Fitting a nanobody to the helices of an LprI-like domain

Helical surfaces pose a mixed chemical problem: here, amides and charged groups lie among hydrophobic side chains, and a binder must cover the oily parts while replacing the hydrogen bonds that polar groups lose with water. The target is a lysozyme inhibitor LprI-like N-terminal domain-containing protein from Cyanophyceae. All structures and binding outcomes here are computer predictions, not measurements.

Target sequence: MQLAQNPNCNNPQTQSEMNICASIAYQNADRKLNQVYRQLLPKLSAARKQKLISAQQAWIKFRDSSCEFERSAFEGGSIAPMIYSNCLAAVTEQRTKDLRRYLEDSDL

Starting nanobody: QVQLQESGGGLVQPGGSLRLSCAASGSISSFTTLGWYRQPPGKQREWVATIISDGSTKYADSVKGRFAISRDNAKNTVYLQMNDLKPEDTAVYYCNALTGTTNSWGQGTQVTVSS

The predicted pose of the binder on its target:
């Protein structure tokens, strides 16, 4: 089954369109984090690789739980998916900033 | 979302060998980190082995020299070769696939080392 076309996310008009646009924002944040993570992990010493892997596993659990908590305030509402996706995007963007800082330090 | 399924567990005598397989429902080349963990009876899950996207591997001290992790991207499968098995290796073994943003686990396969 093929998905419907994406809305214009510069000016979404409905809650359904806003939900889709929030999901796209998260997809973009996800992609950016993974780009940095793939650059950072190989540059670390073996011991620090394992510490970063463990930290990232913990961070994924934190992200999912935190954003489920935020979504639960709107449970049953048509806005809930947007709240969840925006939370995922924001938490992911913050983690990406941290990972970029680590990457800069390891290069110097 | 990738589904992982382990196979190859079973009952083996001390000193024996087993090869575990972990089949992925999608491409494993997209994962930065693939690994094996185990949960011994009554204990917490513990890390066993890791292979990362550059091919480098690392092992827990308790299994170094006896276990080898590998991957076959064409078959979307990760392996754990276990040699010189000991009773303390008895556990449920779990496959893990990780990107920076996703963390997927298999259902587990039982390995029992007993005479």
């Amino acid at each position: 089954m093929q998905l419907a076309q994406n809305p214009n996310c510069n000016n979404p008009q409905t809650q359904s369109e806003m939900n889709i646009c929030a999901s796209i924002a998260y997809q973009n944040a996800d992609r950016k984090l993974n780009q940095v993570y793939r650059q950072l992990l190989p540059k670390l010493s073996a011991a620090r690789k394992q510490k970063l892997i463990s930290a990232q596993q913990a961070w994924i659990k934190f992200r999912d739980s935190s954003c489920e908590f935020e979504r639960s305030a709107f449970e049953g509402g048509s806005i809930a998916p947007m709240i969840y996706s925006n939370c995922l995007a924001a938490v992911t963007e913050q983690r990406t900033k941290d990972l970029r800082r680590y990457l800069e330090d390891s290069d110097l | 979302q990738v589904q992982l399924q382990e196979s190859g567990g079973g009952l083996v005598q001390p000193g024996g060998s087993l090869r575990l397989s972990c089949a992925a429902s999608g491409s494993i080349s997209s994962f930065t980190t693939l690994g094996w963990y185990r949960q011994p009876p009554g204990k917490q899950r513990e890390w066993v082995a890791t292979i990362i996207s550059d091919g480098s591997t690392k092992y827990a001290d308790s299994v170094k020299g006896r276990f080898a992790i590998s991957r076959d991207n064409a078959k979307n499968t990760v392996y754990l070769q276990m040699n010189d098995l000991k009773p303390e290796d008895t556990a449920v073994y779990y496959c893990n696939a990780l990107t920076g943003t996703t963390n997927s686990w298999g259902q587990g396969t039982q390995v029992t080392v007993s005479s």

Residues are numbered sequentially along each chain, not by an antibody scheme. Every mutation is in the binder, and each mutant is built from and compared with the incumbent, the best design so far.

1. What does an amide in place of a hydroxyl do in CDR2, as in p.Thr50Asn? Result: Predicted affinity increases, and this mutant becomes the incumbent. Both threonine and asparagine hydrogen-bond to the target's Gln50, so the contacts leave the gain unexplained.

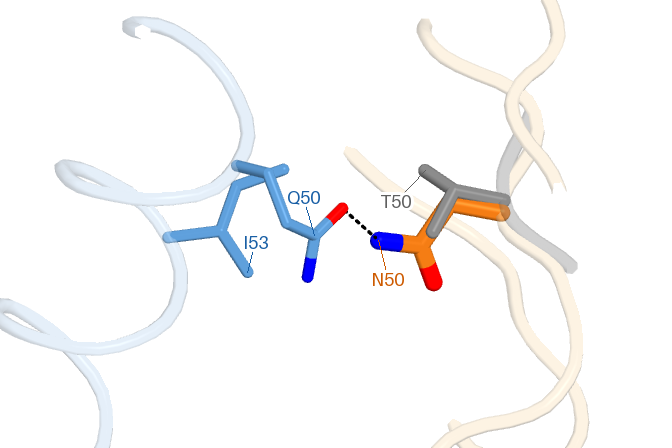
The p.Thr50Asn mutation beside target Gln50 and Ile53, with the old side chain gray, the new one orange and target residues blue. Dashes in these pictures mark polar contacts in a single prediction; the text follows the consensus of the predictions, so the two can differ.

2. How does CDR3 respond to p.Leu98Met together with p.Thr102Val? Result: The pair is predicted to stabilize the complex, and both are carried forward. The incumbent's Leu98 rests against target Gln57, while the longer, flexible methionine also reaches target Ile53. Position 102 only grazes target Ile60 either way. Better hydrophobic coverage is plausible, but neither mutation can be credited alone.

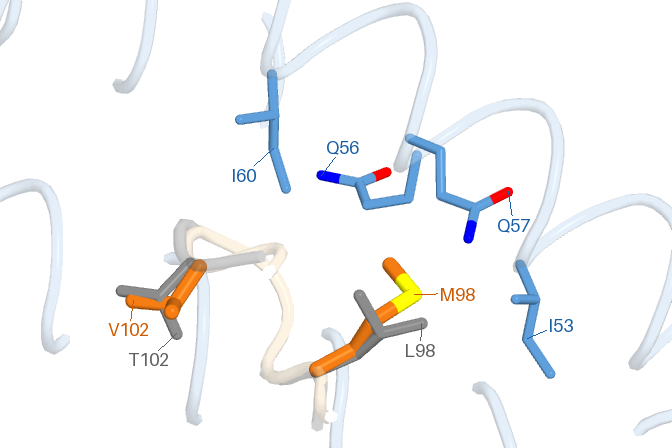
The p.Leu98Met and p.Thr102Val mutations with target Ile53, Gln56, Gln57 and Ile60.

3. What follows when p.Ile52Gly removes a CDR2 side chain? Result: Predicted affinity decreases sharply. Isoleucine lies against target Leu41, whereas glycine keeps no lasting contact, and binder Met98 also loses target Ile53. The branched hydrocarbon probably covers an oily patch that glycine leaves bare.

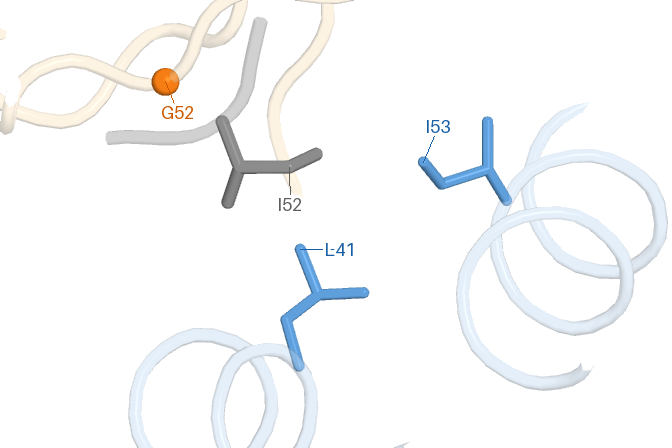
The p.Ile52Gly mutation with target Leu41 and Ile53.

4. How do p.Gly100Gln and p.Asn103Thr fare together in CDR3? Result: They are predicted to destabilize the complex severely. In the incumbent, the Gly100 backbone hydrogen-bonds to target Asn34 and Gln56, and Asn103 leans on target Gln57 and Ile60. The mutant cannot be placed reliably on the target, and this pairing cannot show which mutation is responsible.

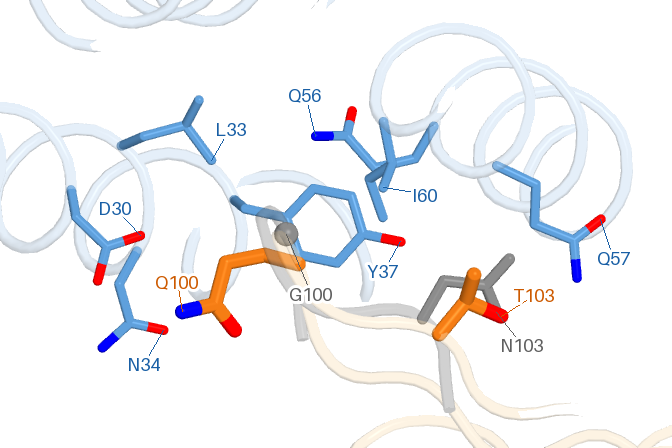
The p.Gly100Gln and p.Asn103Thr mutations with target residues including Asn34, Gln56, Gln57 and Ile60.

5. What does a larger, hydrophobic side chain bring to CDR3 in p.Thr99Leu? Result: Predicted affinity decreases. Threonine only brushes target Asn34, Tyr37 and Ile60, and leucine adds just a glancing touch on target Arg38. Binder Thr101 even gains a backbone hydrogen bond to target Asn34, so the contacts offer no clear cause.

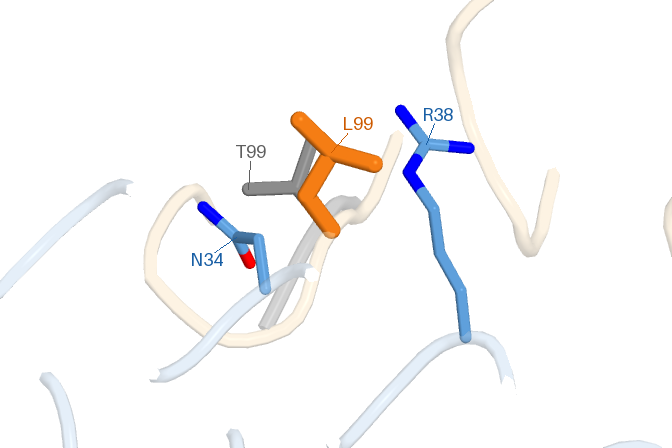
The p.Thr99Leu mutation with target Asn34 and Arg38.

6. What about a negative charge there, p.Thr99Glu? Result: A large decrease in affinity is predicted. Glutamate replaces threonine's light touches with packing on target Tyr37 and a salt bridge to target Arg38, and binder Phe31 and Thr33 gain contacts. However, binder Trp47 loses target Gln50, binder Lys58 loses target Ala46, and the Gly100 backbone loses its bond to target Asn34. As with leucine, a larger residue may disturb how the loop sits.

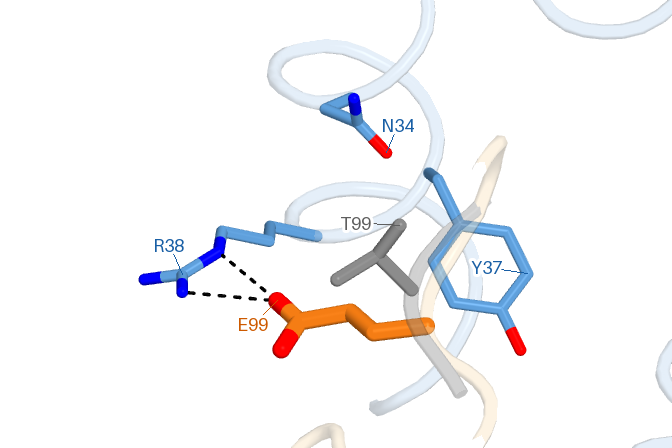
The p.Thr99Glu mutation with target Asn34, Tyr37 and Arg38.

7. How does p.Thr101Lys, a long cation in CDR3, compare? Result: It is predicted to destabilize the complex greatly. Threonine hydrogen-bonds to target Asp30 and Asn34, nestles against Asp30, Leu33 and Trp59, and bonds through its backbone to target Arg63. The mutant has no dependable binding mode. Lysine could in principle pair with the aspartate, but is probably too long for this niche.

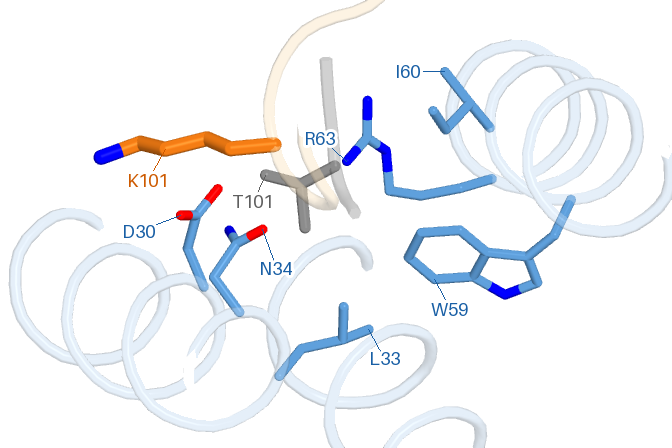
The p.Thr101Lys mutant laid onto the earlier design's pose, with target residues including Asp30, Asn34, Trp59 and Arg63.

8. What is the effect of making a CDR1 residue polar with p.Leu34Asn? Result: Predicted affinity is essentially unchanged, so the incumbent stays. Neither side chain holds a contact with the target, which likely explains the indifference.

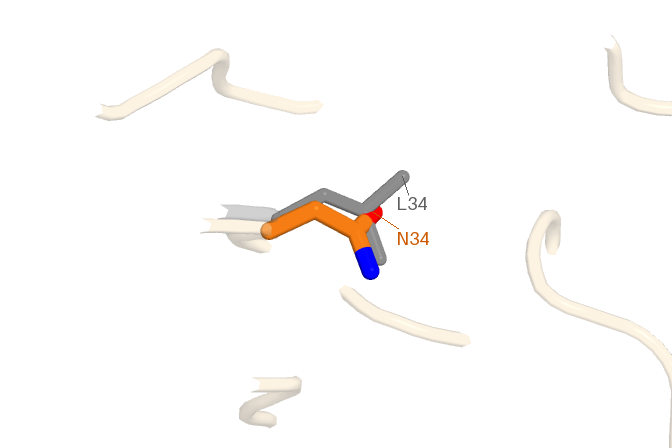
The p.Leu34Asn mutation, with no target residue near enough to be drawn.

9. What happens with p.Gly100Leu alone in CDR3? Result: Predicted affinity decreases steeply. Glycine's backbone bonds to target Asn34 and Gln56 give way to a complex that cannot be modelled with confidence. The loop may need the close approach or unusual backbone angles that glycine allows.

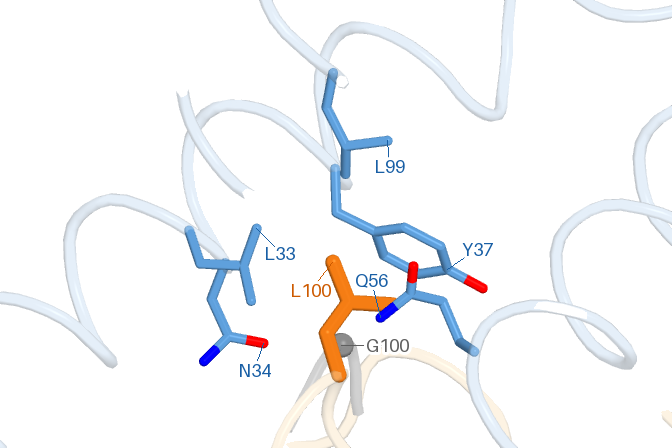
The p.Gly100Leu mutation with target Leu33, Asn34, Tyr37, Gln56 and Leu99.

10. How does the shorter, acidic p.Gly100Asp behave? Result: Strong destabilization of the complex is predicted. Again no trustworthy arrangement replaces the one in which glycine bonds to target Asn34 and Gln56. Since oily and charged residues fare alike, losing glycine probably matters more than polarity.

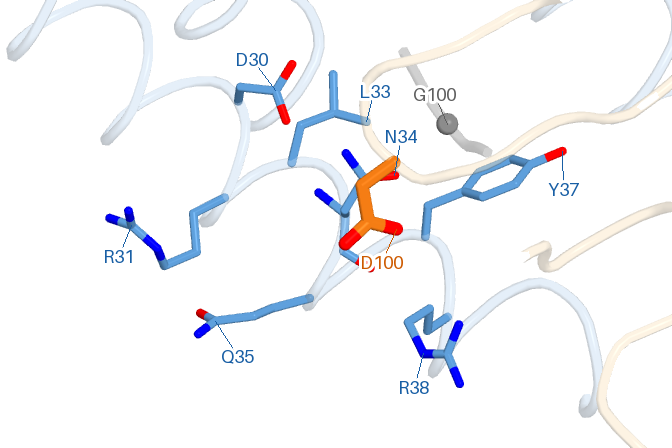
The p.Gly100Asp mutant laid onto the earlier design's pose, with target residues including Asp30, Leu33, Asn34 and Tyr37.

11. What does reversing a CDR2 charge with p.Lys58Asp do? Result: It is predicted to stabilize the complex, giving a new incumbent. Lysine rests on target Ala46; aspartate keeps that contact and adds packing and a salt bridge with target Lys49. Binder Ile52 gains target Pro42, while Met98 and Asn103 let go of target Ile53 and Ile60, respectively. Removing a positive charge near the target's lysine may be the benefit.

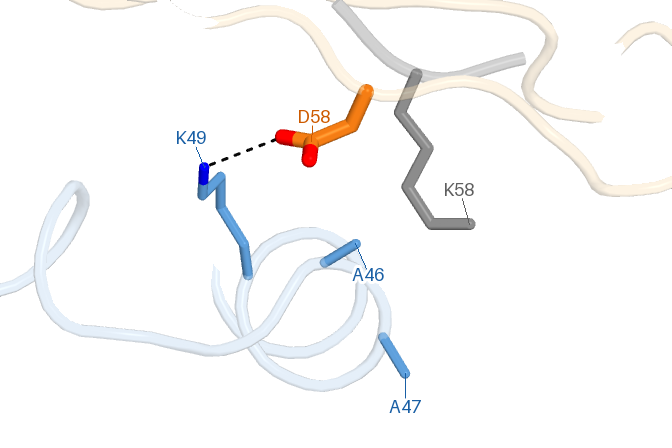
The p.Lys58Asp mutation with target Ala46, Ala47 and Lys49.

12. How does a neutral aromatic ring, p.Asp58Tyr, compare there? Result: Predicted affinity holds about level, and Asp58 stays. Tyrosine still lies against target Ala46 and Lys49 but makes no salt bridge, and binder Met98 regains target Ile53. The ion pair thus seems dispensable when packing remains and the binder's lysine is gone.

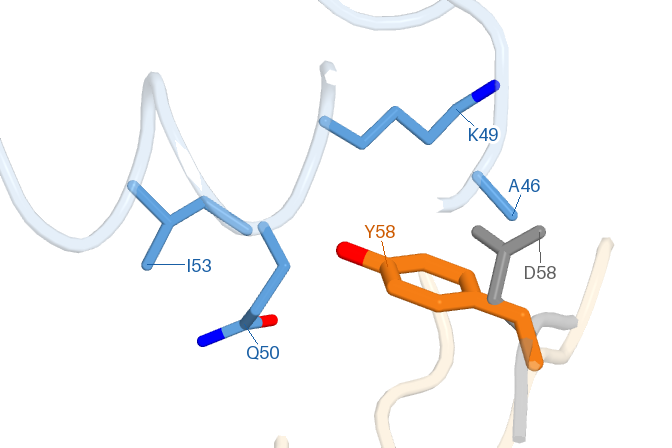
The p.Asp58Tyr mutation with target Ala46, Lys49, Gln50 and Ile53.

13. And lengthening the acid with p.Asp58Glu? Result: No appreciable change in affinity is predicted, and the incumbent stands. Glutamate preserves the packing on target Ala46 and Lys49 and the salt bridge, while binder Asn103 regains target Ile60. The flexible target lysine can presumably meet either length.

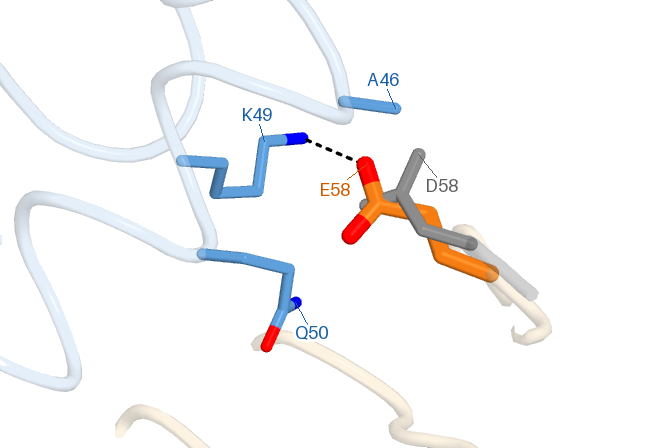
The p.Asp58Glu mutation with target Ala46, Lys49 and Gln50.

14. What does an acid in CDR3, p.Val102Glu, do? Result: Predicted affinity hardly moves, so valine is retained. Valine only skims target Ile60; glutamate brings a like charge near target Asp30, and binder Asn103 settles on target Ile60. Water may screen the repulsion at this peripheral position.

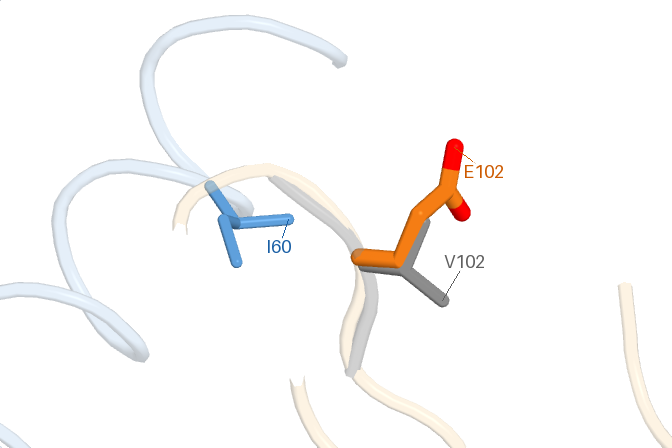
The p.Val102Glu mutation with target Ile60.

15. What comes of trimming a methyl group from CDR3 with p.Thr101Ser? Result: The complex is predicted to be about as stable, and threonine remains. Serine gives up the packing on target Asp30, Leu33 and Trp59, but keeps the hydrogen bonds to target Asp30, Asn34 and Arg63. Taken with the lysine mutant, this suggests that a small hydroxyl side chain matters more than the methyl.

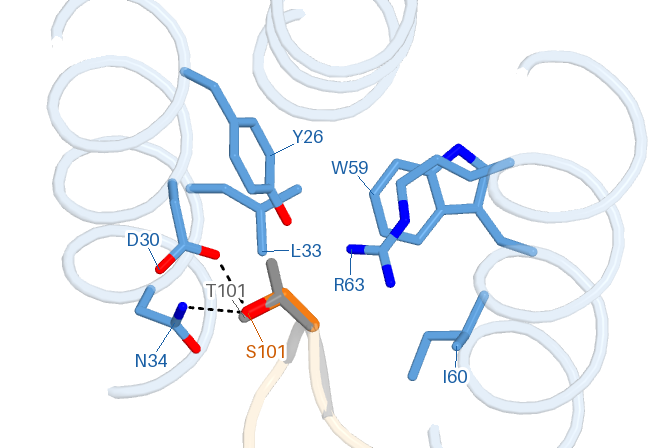
The p.Thr101Ser mutation with target residues including Asp30, Leu33, Asn34, Trp59 and Arg63.

16. How does CDR3 take p.Gly100Tyr combined with p.Asn103Leu? Result: Predicted affinity decreases greatly. Tyrosine keeps glycine's backbone bonds, packs against target Leu33, Tyr37, Gln56, Trp59, Arg95 and Leu99, and hydrogen-bonds to that arginine. Binder Ile52, Met98 and Thr99 also gain contacts, while position 103 only grazes target Gln57 and Ile60 either way. These contacts do not explain the loss, which fits the other Gly100 replacements but cannot be assigned to one mutation.

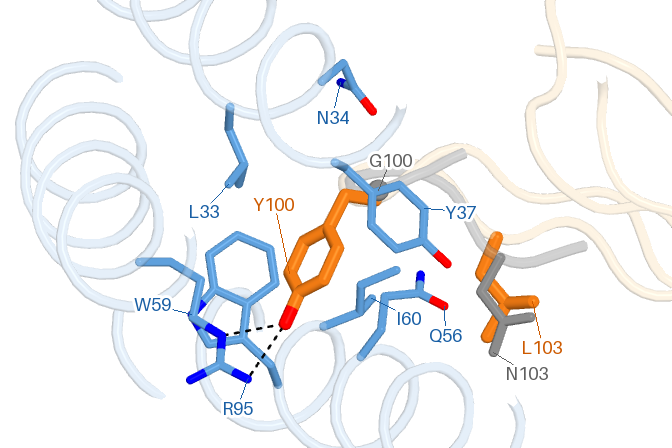
The p.Gly100Tyr and p.Asn103Leu mutations with target residues including Leu33, Tyr37, Trp59, Ile60 and Arg95.

17. What does the flexible p.Gly100Met do by itself? Result: This mutation is predicted to destabilize the complex heavily. Methionine retains the backbone bonds and adds packing on target Leu33, Tyr37, Gln56 and Leu99, and binder Ile52 picks up target Leu41. Yet neighboring Thr101 loses its contact with target Leu33 and its hydrogen bond to target Asn34. Accommodating a side chain here seems to cost the loop more than the packing returns.

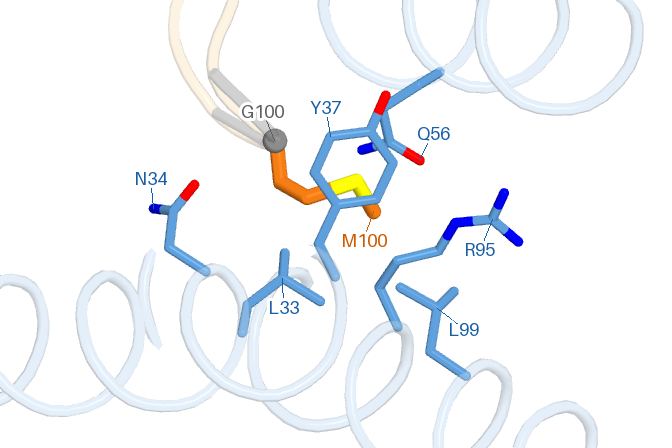
The p.Gly100Met mutation with target residues including Leu33, Asn34, Tyr37, Gln56 and Leu99.

18. What does swapping a hydroxyl for a methyl in CDR1, p.Thr32Val, change? Result: Predicted affinity stays much the same, as does the incumbent. Both residues sit against target Tyr37 and Arg38, suggesting that shape counts more than polarity. A new backbone bond from binder Ser30 to target Arg38 and renewed Asn103 packing on target Ile60 bring no evident gain.

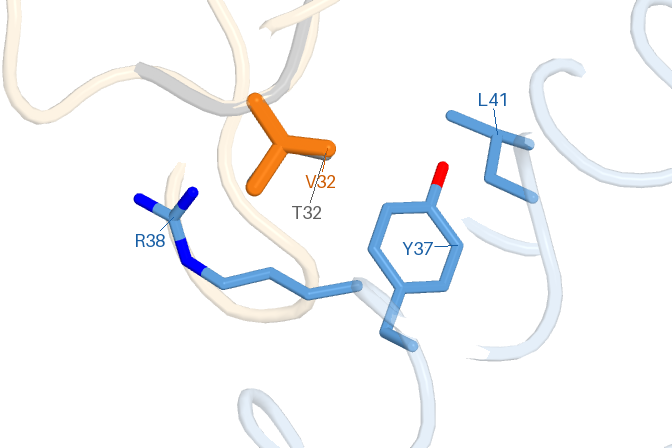
The p.Thr32Val mutation with target Tyr37, Arg38 and Leu41.

19. How does a smaller polar residue in CDR2, p.Asn50Ser, perform? Result: It is predicted to leave stability roughly unaltered, so asparagine is kept. In this incumbent, Asn50 only brushes target Lys49, Gln50 and Ile53; serine brushes the latter two. Binder Asp58 loses its packing on target Lys49, while Asn103 regains target Ile60. Such light contact may explain the tolerance, though not the earlier gain over threonine.

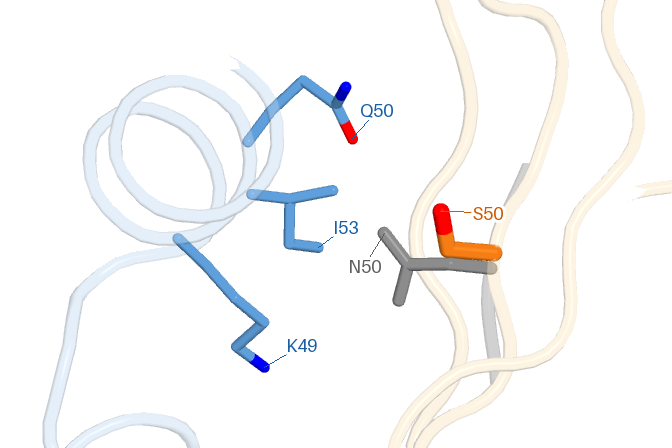
The p.Asn50Ser mutation with target Lys49, Gln50 and Ile53.

The best design carries p.Thr50Asn, p.Lys58Asp, p.Leu98Met and p.Thr102Val. Its predicted affinity is far above that of the start, and its interface is modelled with confidence.

Final nanobody: QVQLQESGGGLVQPGGSLRLSCAASGSISSFTTLGWYRQPPGKQREWVANIISDGSTDYADSVKGRFAISRDNAKNTVYLQMNDLKPEDTAVYYCNAMTGTVNSWGQGTQVTVSS

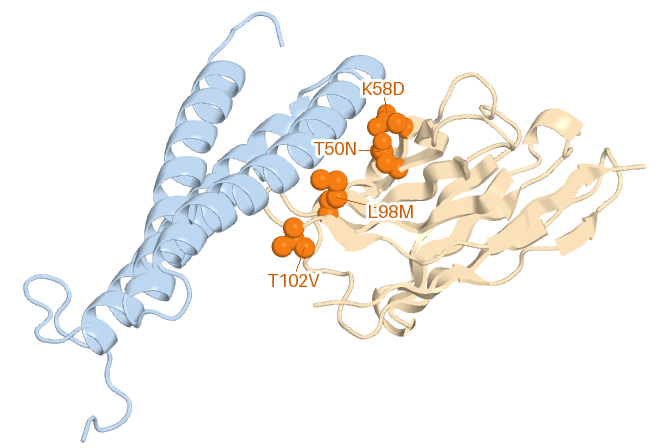
The whole final complex, with the target pale blue, the binder pale orange and the side chains that differ from the start as orange spheres.

For this target, the predictions favor a compact CDR3: threonine at 99, glycine at 100 with its backbone bonded to target Asn34 and Gln56, and threonine or serine at 101 bonding to target Asp30, Asn34 and Arg63. In CDR2 they favor hydrophobic Ile52 against target Pro42 and Lys49, asparagine or serine at 50, and an acid or tyrosine at 58 beside target Lys49.

Binder Met98, introduced with Val102, lies on target Gln56 and Gln57, and threonine or valine at 32 covers target Tyr37 and Arg38. The framework's Tyr37 and Trp47, never varied, hydrogen-bond to target Gln50, with the tyrosine also reaching Gln57. The predictions disfavor replacing Gly100, enlarging 99, stripping the side chain from 52, and lysine at 58 or 101, even when a mutation offers extra packing or a new salt bridge.